Mutational Analysis of a Nanobody Against the SecDF P1 Head Subdomain of Paracoccus

The site examined here posed a mixed chemical problem. A greasy patch of isoleucine, leucine and phenylalanine side chains lay beside exposed prolines, and around it stood serines, a threonine and charged residues of both signs. A binder therefore had to bury nonpolar surface while still answering the charges and the exposed backbone at the rim. The target was the P1 head subdomain of SecDF from Paracoccus; SecDF is a membrane protein that assists protein export in bacteria. The binder was a nanobody, a single antibody domain that reaches its target mainly through three loops, CDR1, CDR2 and CDR3. Structures and outcomes alike were computed: each result is a modelled shift in binding, not one observed at the bench.

Target sequence: MSLIRPIIAGAMTLLALVSPAMAETLNLRVTGGQISDSGDTLNVELARQSQRDFATFTQLHVGQRMAIMLDDKVLISPMLRGPIFASSGQLSLPLLLSPEEVVALRDRLGSGKLFLRVTAPAQ
Starting nanobody: QVQLVESGGGLVQAGGSLRLSCAASGIDFDYYFLAWYRQDPGKQRALVARIFDDENIIYDDSVKGRFTISRDNAKNTVHLQMNSLKPEDTAVYYCNAKHVFKPTDYWGQGTQVTVSS

The two are predicted to dock like this:
Amino acid sequence: MSLIRPIIAGAMTLLALVSPAMAETLNLRVTGGQISDSGDTLNVELARQSQRDFATFTQLHVGQRMAIMLDDKVLISPMLRGPIFASSGQLSLPLLLSPEEVVALRDRLGSGKLFLRVTAPAQ
Amino acid sequence: QVQLVESGGGLVQAGGSLRLSCAASGIDFDYYFLAWYRQDPGKQRALVARIFDDENIIYDDSVKGRFTISRDNAKNTVHLQMNSLKPEDTAVYYCNAKHVFKPTDYWGQGTQVTVSS
Repeated sequence: MSLIRPIIAGAMTLLALVSPAMAETLNLRVTGGQISDSGDTLNVELARQSQRDFATFTQLHVGQRMAIMLDDKVLISPMLRGPIFASSGQLSLPLLLSPEEVVALRDRLGSGKLFLRVTAPAQ
Repeated sequence: QVQLVESGGGLVQAGGSLRLSCAASGIDFDYYFLAWYRQDPGKQRALVARIFDDENIIYDDSVKGRFTISRDNAKNTVHLQMNSLKPEDTAVYYCNAKHVFKPTDYWGQGTQVTVSS
């Protein structure tokens, strides 16, 4: 994972760096899930705190385009029109993976150590 | 009550075109994948095309370059423009709406497409 941080180089403009161009990031902890038989849909179960955090994040970013990523691969990037509630504890996300990638992901879904990254522009 | 209603099917000669339409009532298409599936006798439904937005479109390889899926969220419709039709495109075509973030899935009752040689 390359860490892309802006280098604050302009001393006179440090006050101007108040967050207008930076992305906000939320990590969602995956507690389980499965991949559809066709390999085109990833169904994940979120930890309870991540369900609440996702609803709050999407509410705060209404009117902006959000990205949901797995390992820096964008799975979907919807325009947010309202809060998103994972009321069943589950999200269904589009996915197109090779058979080898599917096997690797299935192992990770059961590990409790998989996160989805969500980003939107900072406001 | 949620309903998806397909239209635009029928009989057409090989090389011809059809435009399938699917209108939704009782739901808003926001946050839905919209898709067309086909079903041959004795087989499971197979994905033909799926769209979320202009940057998230999938086609079955057999229809790439001939079929175009599109959606109109203002009218709550999804369309399948079917060009250069072949006899093997003959099937019942179903509209499908699947919510991106919830386990919610809706199907139409299907429309017959028949391509004569």

Both chains are numbered sequentially as shown, not by an antibody scheme. In the starting model, F101 of CDR3 sat in the greasy patch against target F54, I68, I84 and L91. Beside it, V100 packed on target I76 and paired backbone to backbone with target S92, while K98 lay on target T41. From CDR2, R50 formed a salt bridge with target D40, D53 formed another with target R65, and F52 covered target I76 and P78. From CDR1, D30 paired with target R81, Y31 hydrogen-bonded to the backbone of target R81 and G82 and packed on target I84, and F33 packed on target I76 and P94. This design was the first reference.

1. The first mutant carried F to L at position 101, in CDR3. It was expected to hurt binding, and the reference was kept. F101 had filled the patch formed by target F54, I68, I84 and L91. With leucine the complex could not be placed confidently, so no replacement contacts can be described. Leucine is smaller and lacks the aromatic ring, and so probably filled the patch less well.

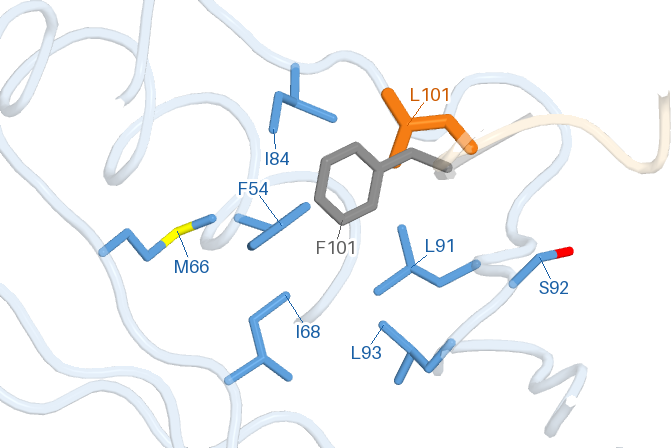
Close-up of F to L at position 101, old side chain gray, new one orange and target residues blue, including F54, I68, I84 and L91. Throughout, dashed lines are the polar contacts of just the one model drawn; the text counts only contacts that most of the models share.

2. Three mutations were combined next: R to Y at position 50, V to F at position 100 and F to P at position 101. Together they were expected to leave binding about where it was, and they were not carried forward. Y50 gave up the salt bridge with target D40 and packed on target P94. F100 reached target I68, I76 and I84, while P101 kept target I84 and L91 and took over the backbone pairing with target S92. Y31 lost its contacts with target R81 and I84. The new ring at position 100 may have made up for the one removed at 101, though the three effects cannot be separated.

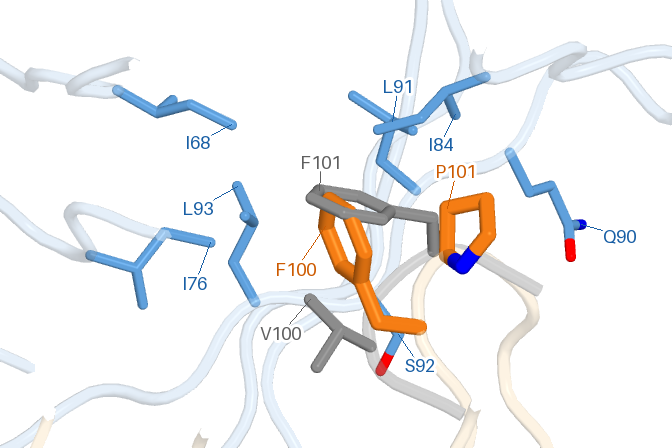
Close-up of F to P at position 101 and V to F at position 100, with target I68, I76, I84, L91 and S92.

3. In this mutant, F became Y at position 101. The change was expected to hurt, so the reference still had F101. The original ring had lain among target F54, I68, I84 and L91, all nonpolar. The tyrosine version gave no reliable placement from which contacts could be read. Tyrosine keeps the ring but adds a polar hydroxyl, which was probably unwelcome in such greasy surroundings.

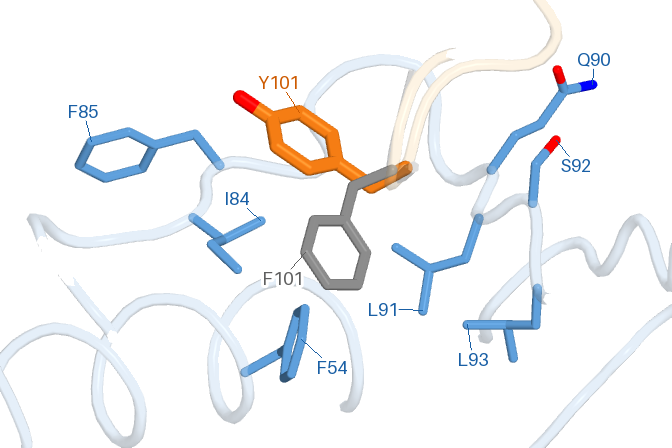
Close-up of F to Y at position 101, with target F54, I84, L91 and S92.

4. The next mutant joined Y to F at position 31, F to K at position 52 and P to I at position 103. Binding was expected to be hurt badly, and all three mutations were dropped. Y31 had hydrogen-bonded to the backbone of target R81 and G82, F52 had covered target I76 and P78, and P103 had only grazed target S88. None of the new side chains could be located with confidence. A charged lysine in place of F52 was a likely contributor, since it faced nonpolar target residues, but the combination does not assign the blame.

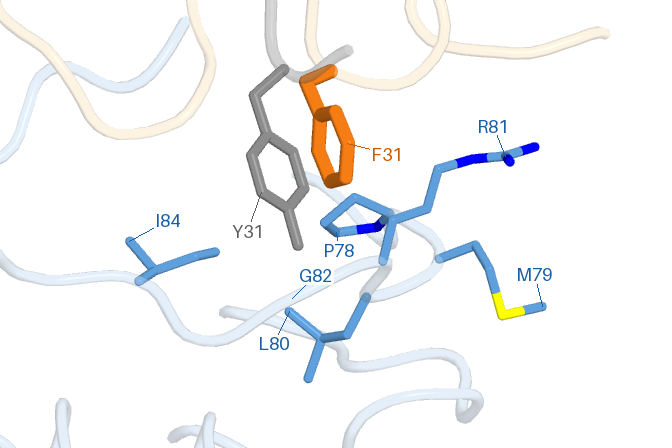
Close-up of Y to F at position 31, with target P78, R81, G82 and I84.

5. Here Y to F at position 31 was made alone. By itself it was expected to hurt, though less severely than the preceding triple mutant, and the reference retained Y31. The tyrosine had bonded to the backbone of target R81 and G82 and packed on target I84; the phenylalanine mutant had no dependable pose. Phenylalanine keeps the ring but lacks the hydroxyl, so the loss of those hydrogen bonds is a plausible cause.

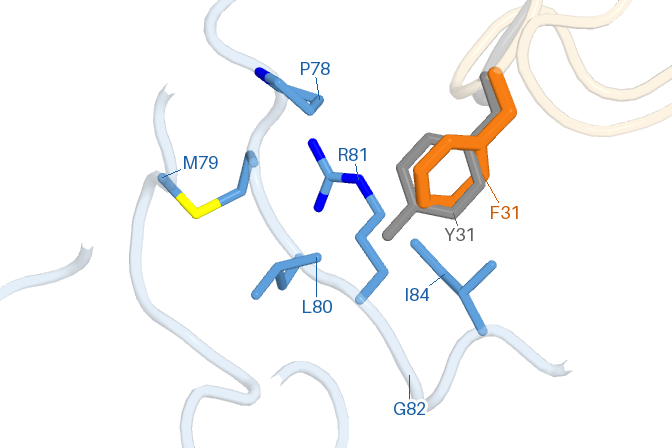
Close-up of the single mutation Y to F at position 31, with target P78, R81, G82 and I84.

6. This mutant combined E to R at position 55, N to R at position 56 and K to F at position 98. A large loss of binding was expected, and the reference did not change. E55 had made no steady contact with the target and N56 had only brushed target L75, whereas K98 had packed on target T41. The mutant could not be positioned reliably. Two added arginines and one lost lysine altered the charge of the loops considerably, which may have contributed, but no single mutation can be held responsible.

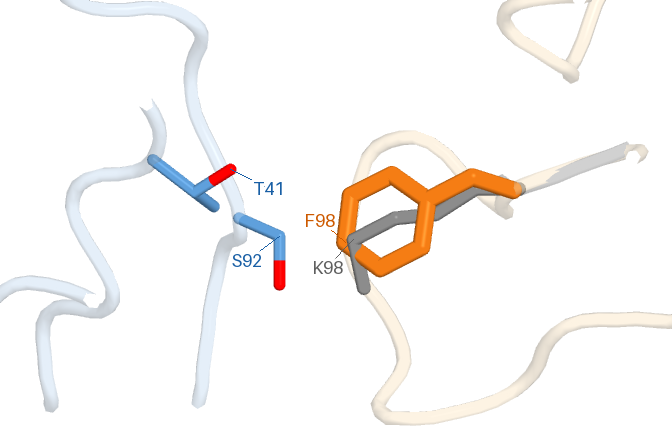
Close-up of K to F at position 98, with the mutant laid onto the earlier pose beside target T41 and S92.

7. K to L at position 98 was then tested alone. It was expected to hurt, and K98 stayed in the reference. The lysine had lain against target T41, and the leucine mutant offered no trustworthy pose to compare with it. Leucine removes both the positive charge and the polar end of the side chain, which probably suited this polar stretch of the target poorly.

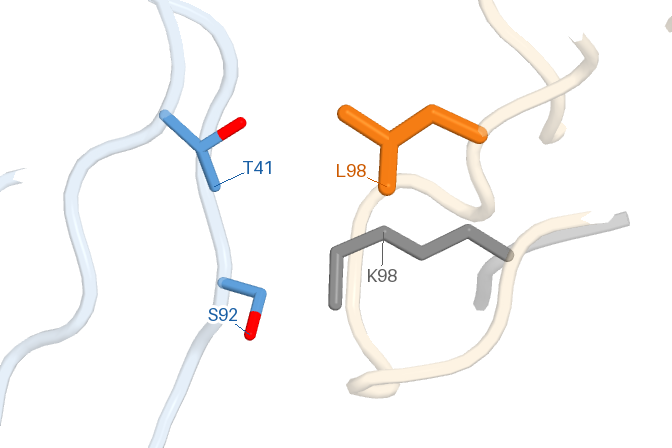
Close-up of K to L at position 98, with target T41 and S92.

8. The mutations here were D to Y at position 28, D to E at position 30 and N to H at position 56. Together they were expected to help greatly, and all three were carried forward into a new reference. Y28, where the aspartate had made no steady contact, hydrogen-bonded to the backbone of target M79 and packed on target R81. E30 exchanged the salt bridge with target R81 for one with target R65, and also bonded to the backbone of target M79. H56 packed on target P94. The pose shifted: F33 gained target S92, F52 traded target P78 for P94, I58 reached target D40, and D53 lost its salt bridge with target R65. The added aromatic and polar contacts plausibly explain the gain, but the share of each mutation is unknown.

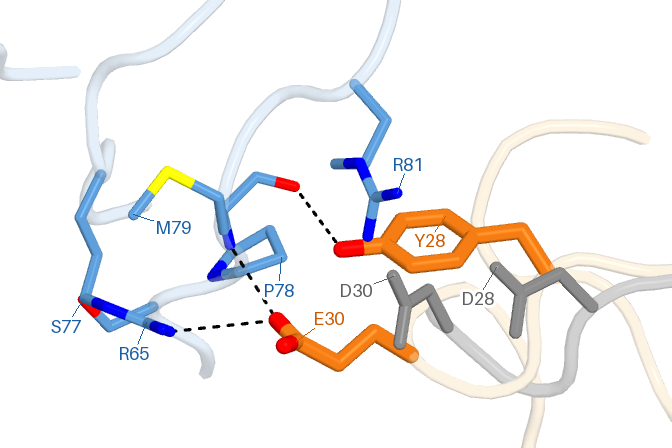
Close-up of D to E at position 30 and D to Y at position 28, with the old binder laid onto the new pose near target R65, P78, M79 and R81.

9. On the new reference, H to R at position 56, K to F at position 98 and V to I at position 100 were combined. The set was expected to hurt badly and was discarded. In the reference, H56 packed on target P94, K98 only skimmed target N43 and S92, and V100 kept its backbone pairing with target S92. None of this could be traced in the mutant, whose placement was uncertain. Replacing K98 with a nonpolar ring beside polar N43 and S92 may have been part of the trouble.

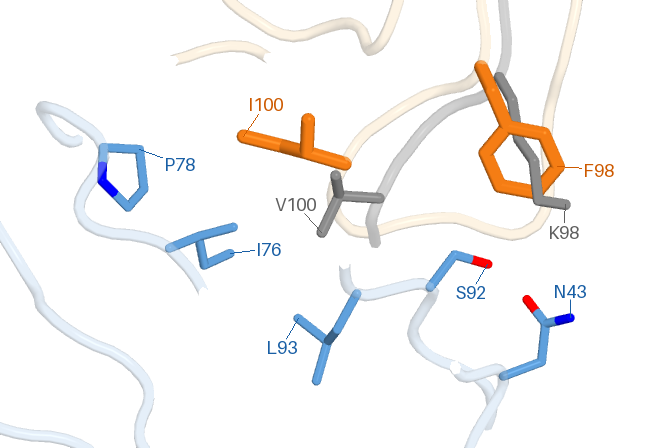
Close-up of V to I at position 100 and K to F at position 98, with target N43, I76, S92 and L93.

10. Three positions changed in this mutant: R to I at 50, F to L at 101 and P to T at 103. Binding was expected to suffer heavily, and the reference stood. R50 had formed a salt bridge with target D40 and a hydrogen bond to target T41, F101 had packed on six nonpolar target residues from F54 to L91, and P103 had rested on target S88. The model gave no firm position for the replacements. Isoleucine cannot answer the charge of D40, and leucine is smaller than phenylalanine, so either could have contributed.

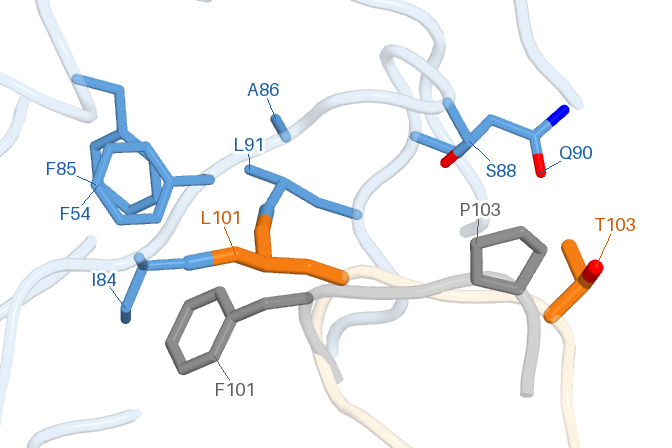
Close-up of F to L at position 101 and P to T at position 103, with target F54, I84, S88 and L91.

11. P to T at position 103 was next made alone. It was expected to make essentially no difference, and P103 was retained. The proline had packed on target S88; the threonine packed on target Q90 instead, and K98 gained a hydrogen bond to target S92. One modest contact seems to have replaced another at the edge of the interface.

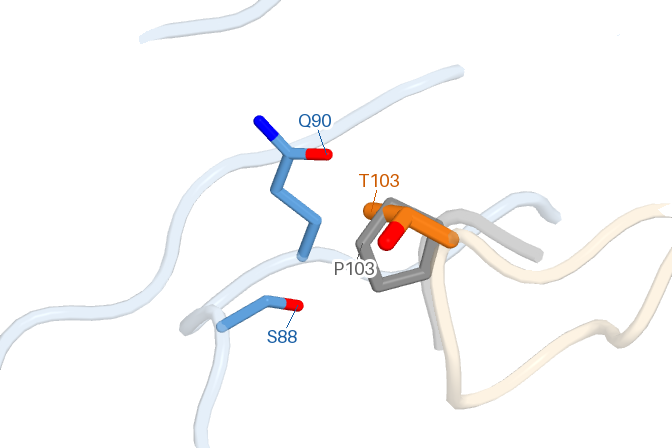
Close-up of P to T at position 103, with target S88 and Q90.

12. Y to I at position 31 was the single mutation in this mutant. It was expected to help, and I31 joined Y28, E30 and H56 in the reference. The tyrosine had packed on target P78 and I84 and bonded to the backbone of target R81; the isoleucine kept only the packing on target P78. The contact changes do not explain the gain. The earlier loss with phenylalanine was seen before the neighboring CDR1 residues changed, so the two results are not directly comparable.

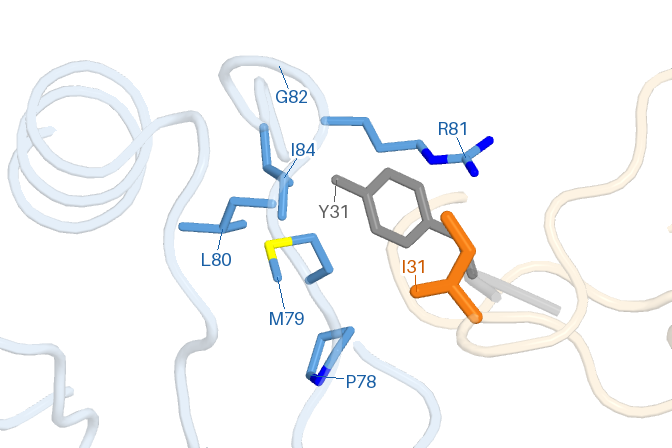
Close-up of Y to I at position 31, with target P78, R81, G82 and I84.

13. Y to L at position 28, F to S at position 33 and F to W at position 52 were introduced together. The mutant was expected to be much the poorer binder, and none of the three was kept. Y28 had contacted target M79 and R81, F33 had packed on target T41, S92, L93 and P94, and F52 had covered target I76 and P94. No confident arrangement replaced these contacts. Serine is small and polar, so it probably left target L93 and P94 poorly covered, although the other mutations may also have mattered.

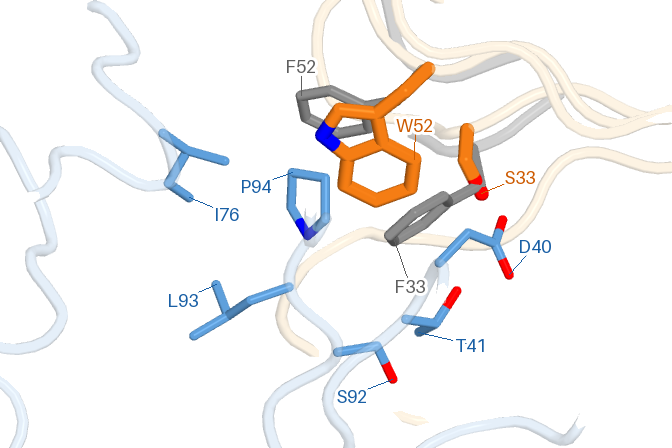
Close-up of F to W at position 52 and F to S at position 33, with the mutant laid onto the earlier pose near target T41, I76, L93 and P94.

14. This mutant had K to S at position 102, in CDR3. No real change in binding was expected, and K102 remained. Both the lysine and the serine merely grazed target Q90. A side chain with so little contact probably had little to lose.

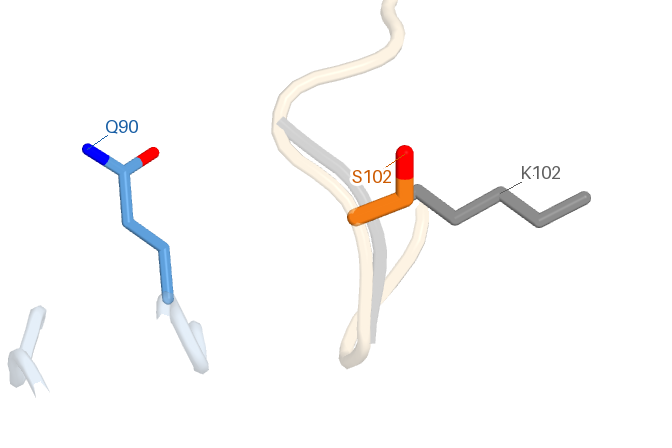
Close-up of K to S at position 102, with target Q90.

15. F to M at position 29, F to A at position 52 and K to F at position 98 were combined. They were expected to do serious harm, and the reference was left as it was. F29 had made no steady contact, F52 had packed on target I76 and P94, and K98 had lightly touched target N43 and S92. The mutant's pose was too uncertain to interpret. Alanine is far smaller than phenylalanine and probably could not cover I76 and P94, but the part played by each mutation remains open.

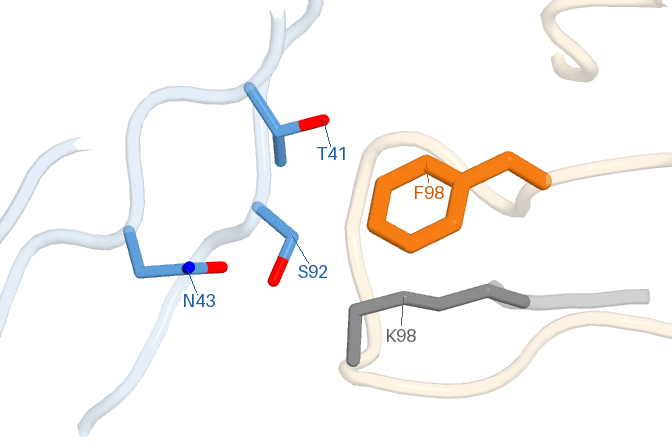
Close-up of K to F at position 98, with target T41, N43 and S92.

16. The mutations were I to Q at position 31, R to A at position 50 and F to K at position 101. Binding was expected to be strongly hurt, and the reference persisted. The model settled into a different pose. Q31 lost the packing on target P78, A50 gave up target S38 and D40 and lay on target F85, and K101 did little more than touch target S88, where F101 had filled the greasy patch. A charged lysine is poorly suited to that nonpolar patch, a likely but not isolated cause.

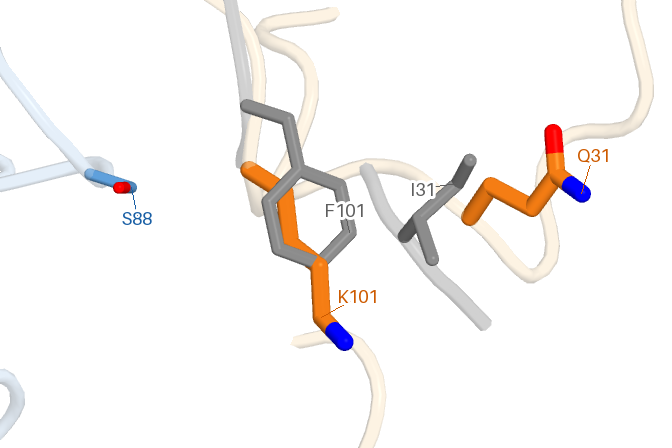
Close-up of F to K at position 101 and I to Q at position 31, with the old binder laid onto the new pose near target S88.

17. V to I at position 100 was tested as a single mutation. It was expected to hurt, so V100 was kept. The backbone pairing with target S92 survived, and Y28 even gained a hydrogen bond to target R81. The listed contacts therefore give no reason for the loss.

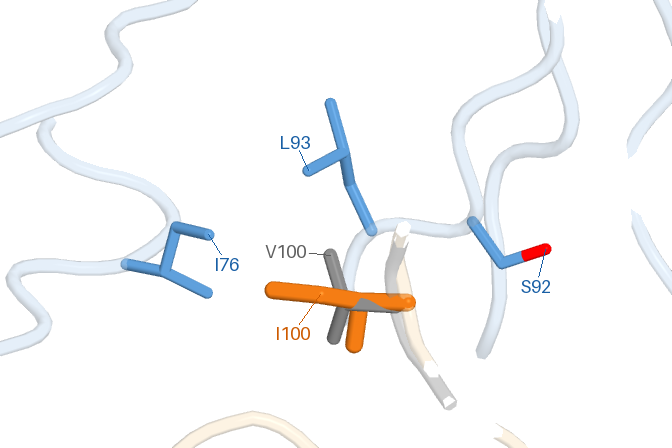
Close-up of V to I at position 100, with target I76, S92 and L93.

The overall best was thus the starting nanobody with D28Y, D30E, Y31I and N56H, expected to bind far better than the original.

Final nanobody: QVQLVESGGGLVQAGGSLRLSCAASGIYFEIYFLAWYRQDPGKQRALVARIFDDEHIIYDDSVKGRFTISRDNAKNTVHLQMNSLKPEDTAVYYCNAKHVFKPTDYWGQGTQVTVSS

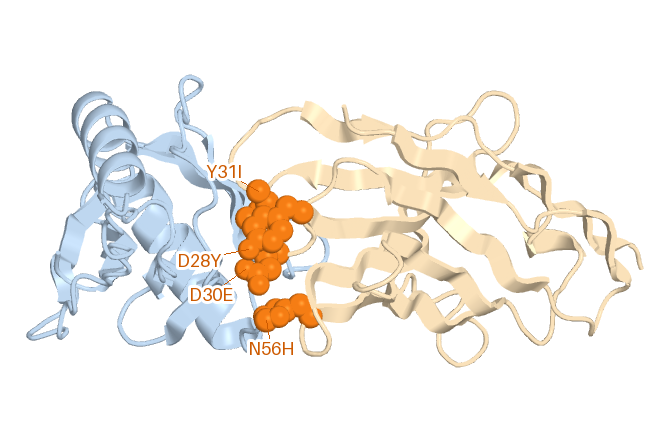
The whole final complex, target pale blue and binder pale orange, with side chains that differ from the start as orange spheres.

Taken together, the predictions favored a binder that filled the greasy patch and met the polar rim around it. Position 101 carried the center and called for a large, wholly nonpolar aromatic: leucine and tyrosine each hurt alone, and lysine appeared in a losing combination. Proline was tolerated there only alongside a phenylalanine at position 100. Aromatic side chains at 33 and 52 covered target P94, with F52 also on I76; their replacements failed, but only in combinations.

At the rim, an arginine at position 50 matched the negative charge of target D40. Isoleucine and alanine there belonged to losing sets, yet tyrosine belonged to a neutral one, so the need for arginine is likely rather than proven. Y28, E30 and H56 were favored as a group, through contacts with target M79, R81, R65 and P94. Position 31 depended on its surroundings: phenylalanine hurt in the first reference, whereas isoleucine helped in the later one. Lysine was preferred at 98, where leucine hurt alone and phenylalanine recurred in losing sets. Valine was preferred to isoleucine at 100, for reasons the contacts do not show.

Positions 102 and 103 were more forgiving, since serine and threonine respectively changed little. The predictions advise most clearly against shrinking F101 or adding polarity to it, and against giving up the lysine at 98. They also counsel caution about placing charged or small side chains where F33 and F52 cover the target.